# Mutating a minibinder against a GTP-eEF1A C-terminal domain-containing protein

The target was a GTP-eEF1A C-terminal domain-containing protein from Betaproteobacteria, possibly a single domain of it. Its binding site was a largely hydrophobic surface of strands, bordered by polar and charged residues.

Target sequence: MFWGRVASGTLQAGQAVTVFPSGQTATVSRVLSATREARESLSGHSGGVVLDREVDVSRGDWLVAHDSGLEGQRELQVTLAWMDNQPLVAGRVYWALHGHRWVKARVKAVVHKLDIHTLAEEDAQQLETNAIGHVTLSLQEPLLTRPYHASRVLGSLVLVDTATHATAGAALVRA

Starting 64-residue minibinder: EEVLPYDEDDEDGFERLVVRLYSEPLKKADPEERKKILETLKAFMRIMDDEGGVEVSFDAVNDN

Backbone model:
Amino acid sequence: MFWGRVASGTLQAGQAVTVFPSGQTATVSRVLSATREARESLSGHSGGVVLDREVDVSRGDWLVAHDSGLEGQRELQVTLAWMDNQPLVAGRVYWALHGHRWVKARVKAVVHKLDIHTLAEEDAQQLETNAIGHVTLSLQEPLLTRPYHASRVLGSLVLVDTATHATAGAALVRA
Amino acid sequence: EEVLPYDEDDEDGFERLVVRLYSEPLKKADPEERKKILETLKAFMRIMDDEGGVEVSFDAVNDN
């Protein structure tokens, strides 16, 4: 039995699921409320999931409905609030922390800087401390992301400095 | 400018995380830098509110 909160959509008995990233599959046997009462479905709340077989699920793994269309993404377009004193430029590598997974991310491009008062897009090649911008990230391993407007949990991540382990920025997935 | 008490409930959001991430910079900042940080945070919070989707997360928790 596994406990969690539904990040997106609905889980119900009989539904086929895949564990991300391992790819192991199972069928949901039943779902439980936060008070451990059996329910027809689980959506928008914390609860329990009982699977029809043993699978290996580590902290930070996702249970993904088999026909959800969710796939791992290796390239992200994000809206990024930059916090680090060192400017963000293309080519630099950071840890991307998404859920409980740490994946190296290379800055592929700084696409825009946003005017913090109007949110107008401006051409820029770097983001300085306290800038917000649109950035493309290339990931060393896939992350199970969705646009932030579709899922706040799957669509959010932080960037962390690889040397100091200080948080460098906060990101919302755009695509 | 006082940080409100954080109550632990099961609905921690990325917005709360972002506020926490700025807490240490805000404590260290002089008045001019604090203003810049708050303006950036306000702008980012607005973007999160405008683009926000489903608020609920699902994580697998092994209870075996």

In the binder's first helix, Phe14 lay against the target's Ser156, Leu157, Val158, Ala170 and Leu172, while Leu21 and Tyr22 covered target Met83. From the second helix, Phe44, Ile47 and Met48 extended this nonpolar interface. All structures and changes in binding described here came from computation, not experiment.

## 1. D59L

Binder Asp59, in the C-terminal loop, had no stable target contact. Per the model, D59L probably impaired recognition of the target. The binder shifted, with Leu59 making a backbone hydrogen bond to target Arg5 and touching Gly60, Trp62 and His100. These contacts apparently did not repay the rearrangement.

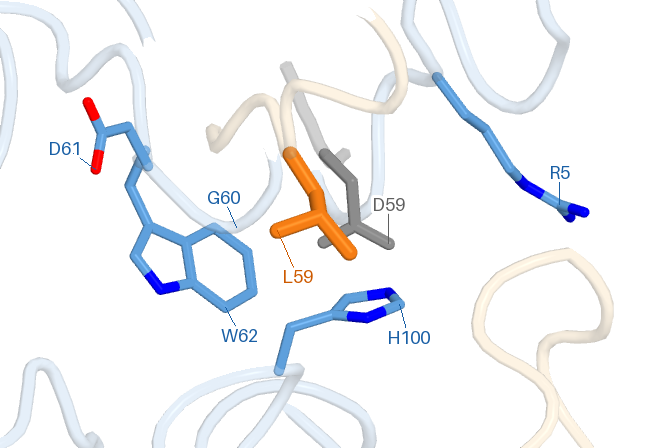
D59L, with the old side chain in gray, the new in orange, and target Arg5, Gly60, Trp62 and His100 in blue. Dashes in these pictures mark polar contacts in a single prediction; the discussion ignores those that don't recur across predictions.

## 2. D59Y

The same unengaged Asp59 became tyrosine. Under D59Y, predicted affinity went down. The binder moved, and the ring only grazed target Val6 and Ala7. Both replacements may have suffered from putting hydrophobic bulk at a position better left polar.

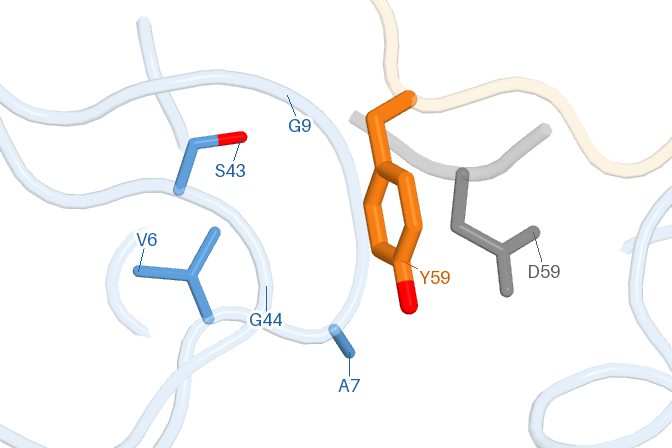
D59Y near target Val6 and Ala7, with the old binder superimposed on the new pose.

## 3. E51D

Binder Glu51, in the second helix, shared a backbone hydrogen bond with target His149. Computed affinity following E51D turned out essentially unchanged. The shorter Asp51 simply rested against His149, while a shift let binder Asp9 hydrogen-bond to target Ser46, perhaps compensating.

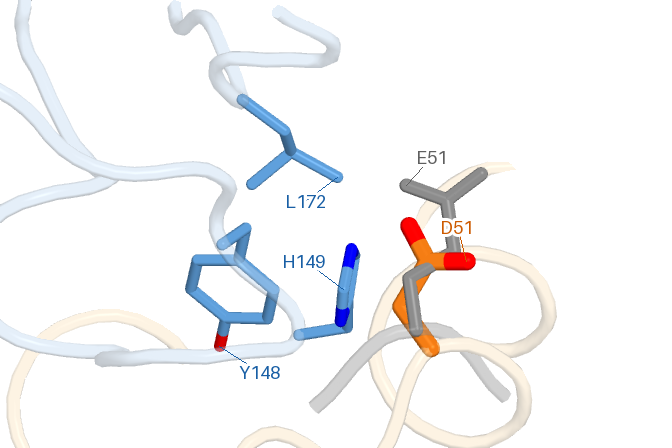
E51D beside target Tyr148, His149 and Leu172.

## 4. S57V

Binder Ser57, a loop residue without a lasting target partner, became valine. In the model, S57V probably left recognition intact. The binder shifted, but the branched side chain found no partner either.

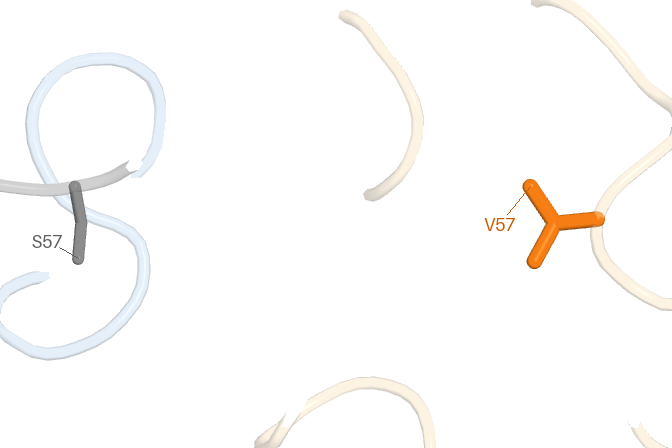
S57V, with the old binder overlaid on the new pose and no target residue nearby.

## 5. S57A

Alanine next replaced the free Ser57, removing its hydroxyl. Under S57A, modelled affinity held steady. Ala57 also stayed unengaged in a shifted pose, suggesting that this side chain contributed little.

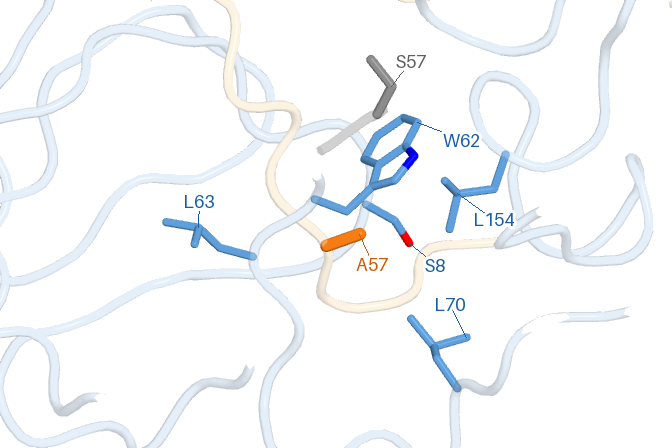
S57A with target Ser8, Trp62 and Leu63, the old binder laid over the new pose.

## 6. G53P, D59N and D63E

The backbone of binder Gly53 hydrogen-bonded to target Tyr148 and His149, whereas Asp59 and Asp63 of the binder had no regular partners. Predicted affinity following the three mutations turned out about the same. In a shifted pose, Pro53, which lacks an amide hydrogen, lost those bonds but met target Arg152, possibly an even exchange. The polar Asn59 and Glu63 remained free.

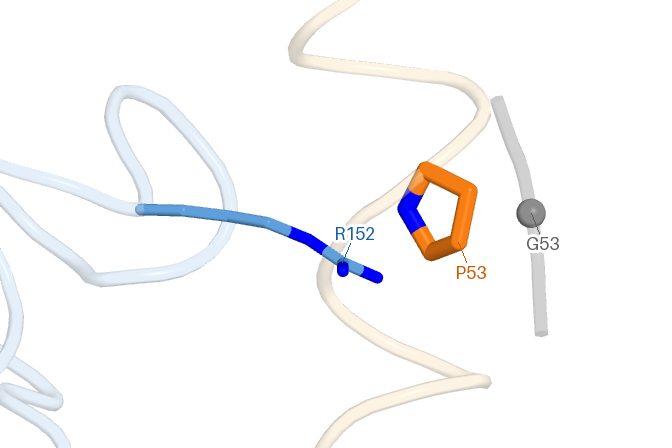
G53P beside target Arg152, with the old binder superimposed on the new pose.

## 7. E39A, I47V and D59Y

Binder Glu39 touched target Ile116, binder Ile47 sat among target Thr79, Leu119 and Ile132, and binder Asp59 was free. Per the model, these mutations probably impaired recognition severely. No reliable placement emerged, so new contacts could not be read. D59Y had already been unfavorable alone, and trimming two helix residues may have compounded it.

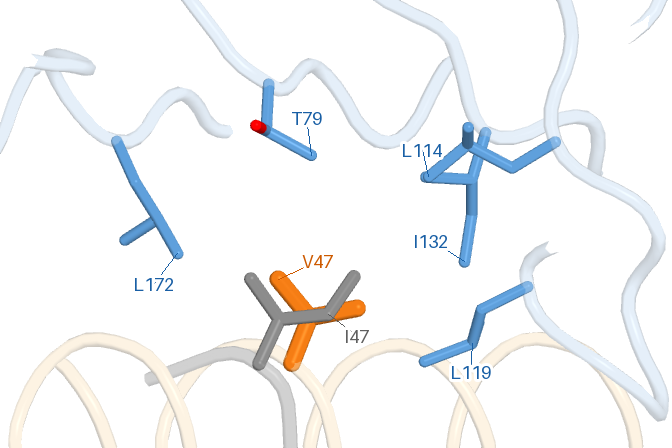
I47V among target Thr79, Leu119 and Ile132.

## 8. E11P, L21I and V56I

Binder Glu11 was unengaged, while its Leu21 touched target Met83 and Thr167 and its Val56 brushed target Ser8. Under these mutations, expected affinity held steady. Despite a shift, Ile21 kept the same partners, suggesting that a similar aliphatic group sufficed. The Pro11 backbone hydrogen-bonded to target Arg152, and binder Ile56 lay free.

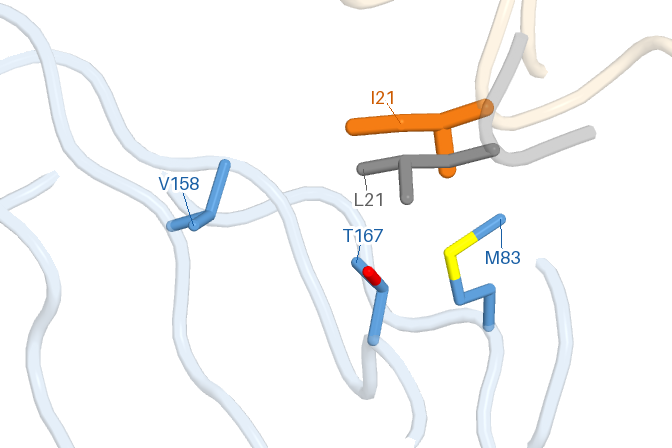
L21I beside target Met83, Val158 and Thr167.

## 9. E55I

Binder Glu55, in the C-terminal loop, made only glancing contact with target Arg152. Computed affinity following E55I turned out lower. The binder moved and Ile55 held no contact. A loose attraction between the carboxylate and the arginine may have been lost.

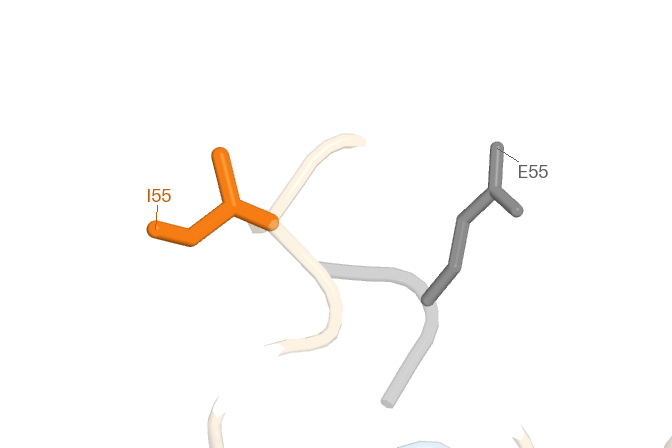
E55I, with the old binder overlaid on the new pose and no target residue in range.

## 10. E55L

Leucine then replaced Glu55 at the fringe of target Arg152. According to the model, E55L probably impaired recognition. Leu55 was likewise disengaged in a shifted pose, pointing to lost charge or polarity more than side-chain shape. The starting sequence remained the best design so far.

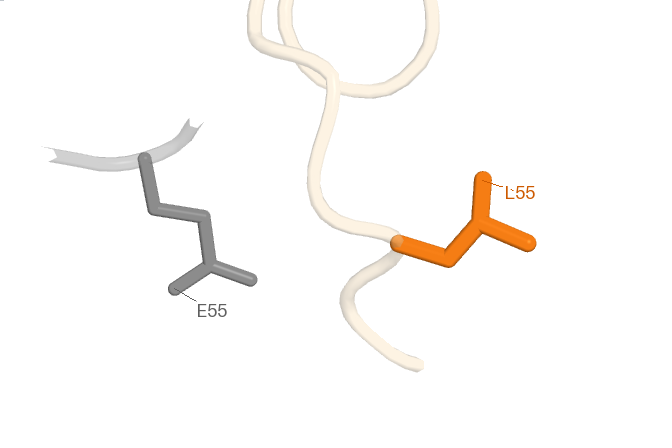
E55L, with the old binder laid over the new pose and no target residue nearby.

## 11. E11M, F14Y and A43G

Binder Glu11 was free, its Phe14 occupied the patch around target Val158 and Ala170, and its Ala43 touched target Ile116. Under these mutations, predicted affinity went down. In a shifted pose, Tyr14 hydrogen-bonded to the backbones of target Leu157 and Ala171 but gave up some nonpolar packing. Met11 only brushed target Arg5, and Gly43 target Ile116 and Ile132. Burying a hydroxyl or loosening the helix with glycine could each have been responsible.

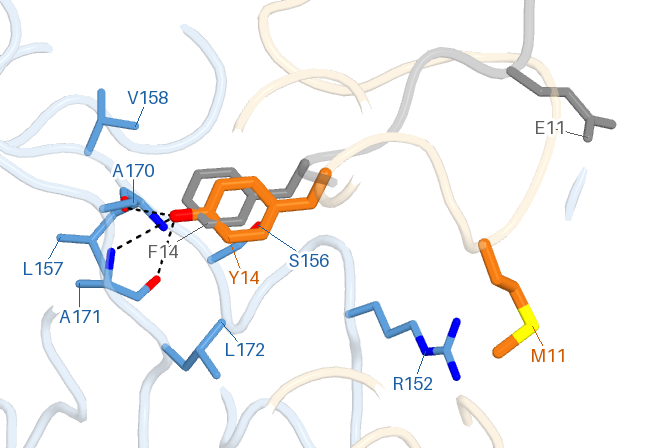
F14Y and E11M with target Arg152, Ser156, Leu157, Ala171 and Leu172.

## 12. P25R

Binder Pro25, in the first helix, had no persistent target contact. Per the model, P25R probably enhanced recognition. Arg25 lay against target Met83 and hydrogen-bonded to Asn130, a pairing that plausibly suited its aliphatic stem and polar tip. The accompanying shift separated binder Phe14 from target Val158, and binder Phe44 from target Thr79. This variant became the best design so far.

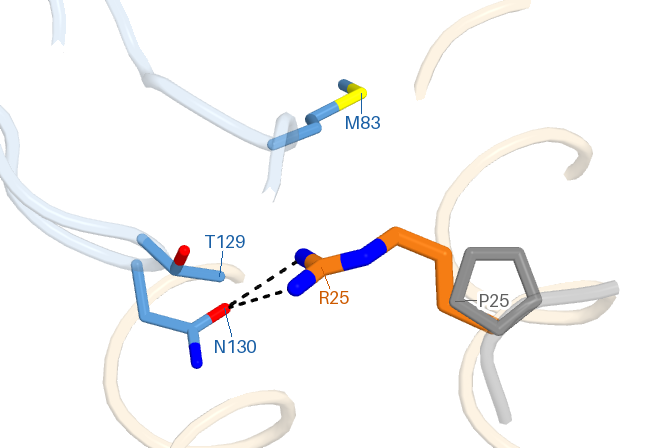
P25R beside target Met83, Thr129 and Asn130.

## 13. V3L, E11K and E39A

In the P25R design, binder Val3 touched target Val160 and Thr167, binder Glu11 met target Arg152, and binder Glu39 grazed target Ile116 and His117. Modelled affinity following these mutations turned out about unchanged. The pose shifted, Leu3 came free, Lys11 skimmed target Arg152 and Val153, and Ala39 skimmed target Ile116. The original contacts seemed dispensable.

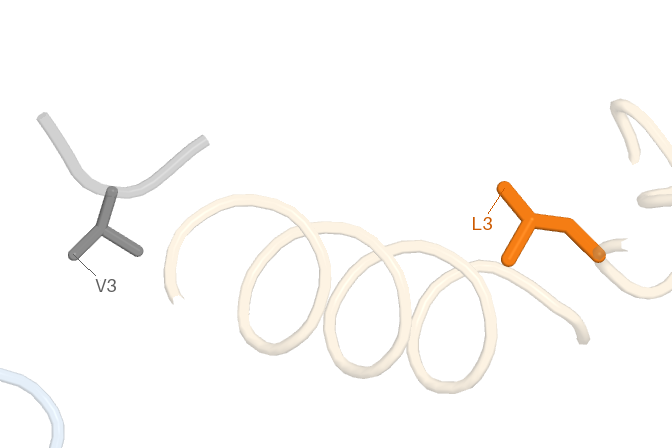
V3L, with the old binder superimposed on the new pose and no target residue close by.

## 14. E8A

Binder Glu8, in the N-terminal loop, touched and hydrogen-bonded to target His100. Under E8A, predicted affinity held steady. Ala8 settled against target Gly99 instead, perhaps offsetting the lost bond. The mutation was not kept in this trial.

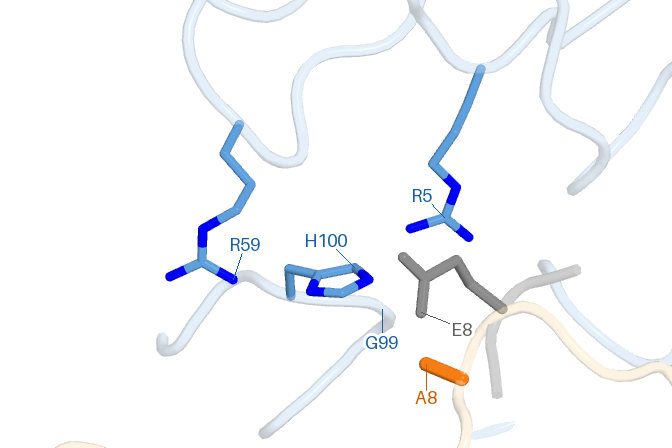
E8A near target Arg5, Gly99 and His100.

## 15. E8D, F14L and I37R

Binder Glu8 bonded to target His100, binder Phe14 covered target Ser156, Leu157, Ala170 and Leu172, and binder Ile37 grazed target Asn130. Computed affinity following these mutations turned out far lower. Asp8 disengaged and Leu14 retained only Ser156. Arg37 met target Asn130, while binder Arg25 switched its hydrogen bond from that residue to the target Met83 backbone, and binder Pro5 reached target Leu97. Lost aromatic packing was a plausible cause, though it was not isolated.

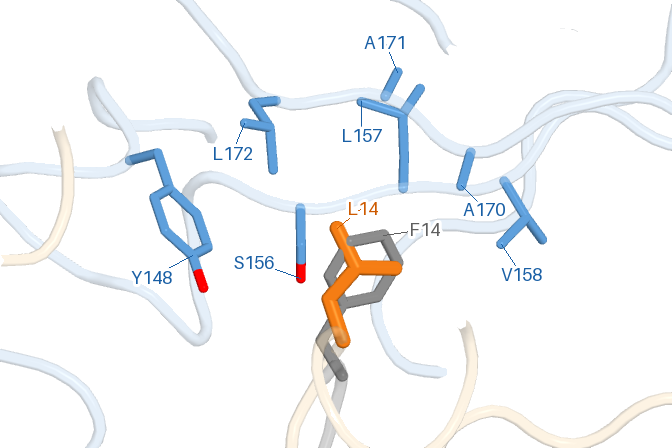
F14L among target Ser156, Leu157, Ala170 and Leu172.

## 16. D12N

Binder Asp12, in the N-terminal loop, formed a salt bridge with target Arg152. Per the model, D12N probably left recognition intact. Asn12 hydrogen-bonded to the same arginine, so a neutral polar group appeared sufficient. The P25R variant remained the best design so far.

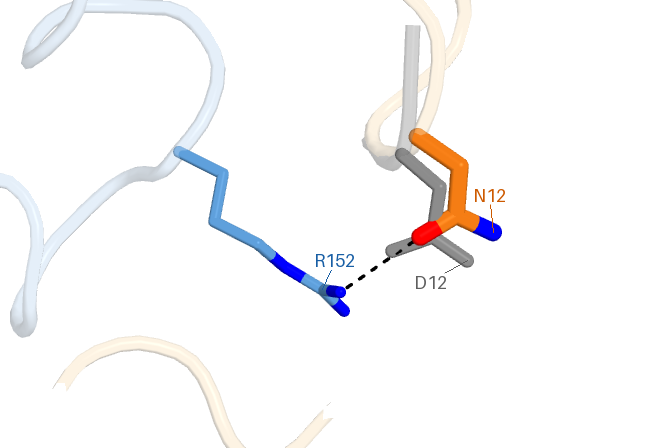
D12N beside target Arg152.

## 17. E8A, D12N and T40A

Binder Glu8 and Asp12 engaged target His100 and Arg152, respectively. Binder Thr40, in the second helix, touched target Asn130 and Ile132 and hydrogen-bonded to the Asn130 backbone. Under these mutations, predicted affinity went up, and all three were carried forward.

Ala8 lay against target Gly99 and His100, with its backbone bonded to target Arg5. Asn12 bonded to Arg152, and Ala40 kept only its packing against Asn130. Binder Leu4, Pro5 and Glu11 gained target Trp102, Leu97 and His45, respectively, although binder Ile47 lost target Ile132. A better-seated N-terminal loop may explain the gain. Since E8A and D12N had each been neutral alone, either T40A or the combination was responsible.

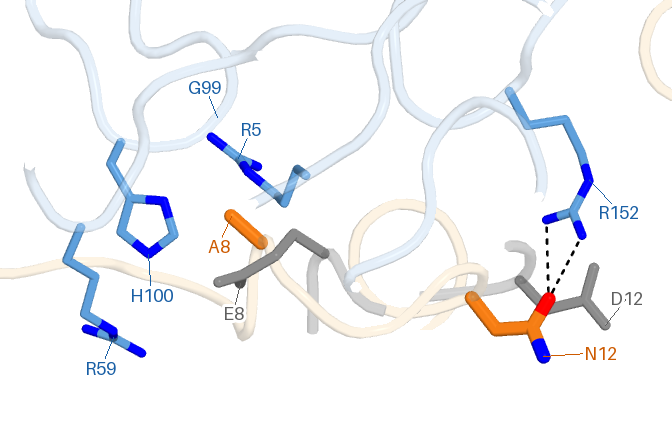
E8A and D12N with target Arg5, Gly99, His100 and Arg152.

## 18. V3A

Binder Val3 now only brushed target Trp102. Expected affinity following V3A turned out about the same, and the mutation was not retained. Ala3 lay free, and binder Ala8 and Asp9 lost their bonds to target Arg5, suggesting that these were not essential.

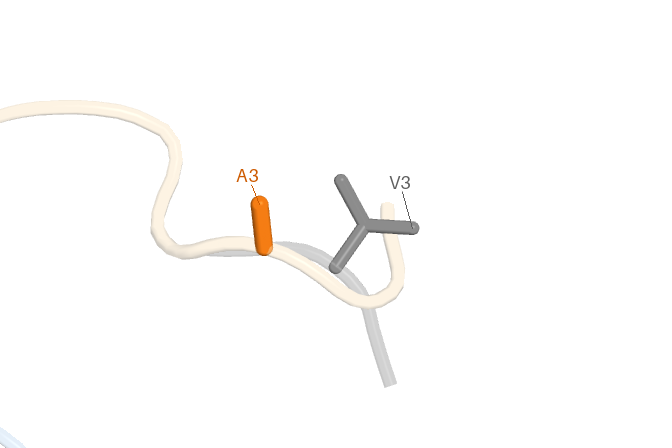
V3A, with no target residue near enough to be drawn.

## The resulting design and what the target favors

The best design overall came from trial 17 and carried E8A, D12N, P25R and T40A. It was predicted to bind far better than the starting design, with a confidently modelled interface.

Final sequence: EEVLPYDADDENGFERLVVRLYSERLKKADPEERKKILEALKAFMRIMDDEGGVEVSFDAVNDN

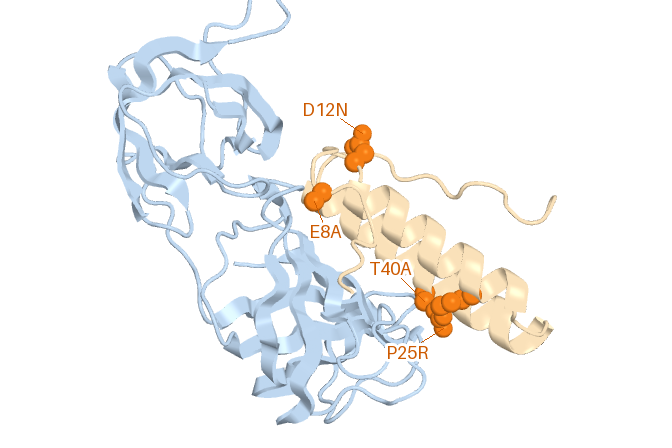
The final complex, with the target in pale blue, the binder in pale orange and the mutated side chains as orange spheres.

The predictions favored a binder whose helices laid hydrophobic side chains across the target's strands and Met83: aromatic residues at 14, 22 and 44, leucine or isoleucine at 21, and Ile47 and Met48. Support for 22, 44 and 48 came from contacts alone. Around this core, they favored arginine at 25 to reach target Met83 and Asn130, and acidic or polar residues at 12, 15 and 55 facing target Arg152. Alanines at 8 and 40, together with Asn12, accompanied an N-terminal loop resting on target Leu97, His100 and Trp102.

The predictions argued against bulky hydrophobic residues at binder positions 55 and 59. Less certainly, because the mutations came in groups, they also argued against replacing Phe14, shortening Ile47, or introducing arginine at 37 or glycine at 43.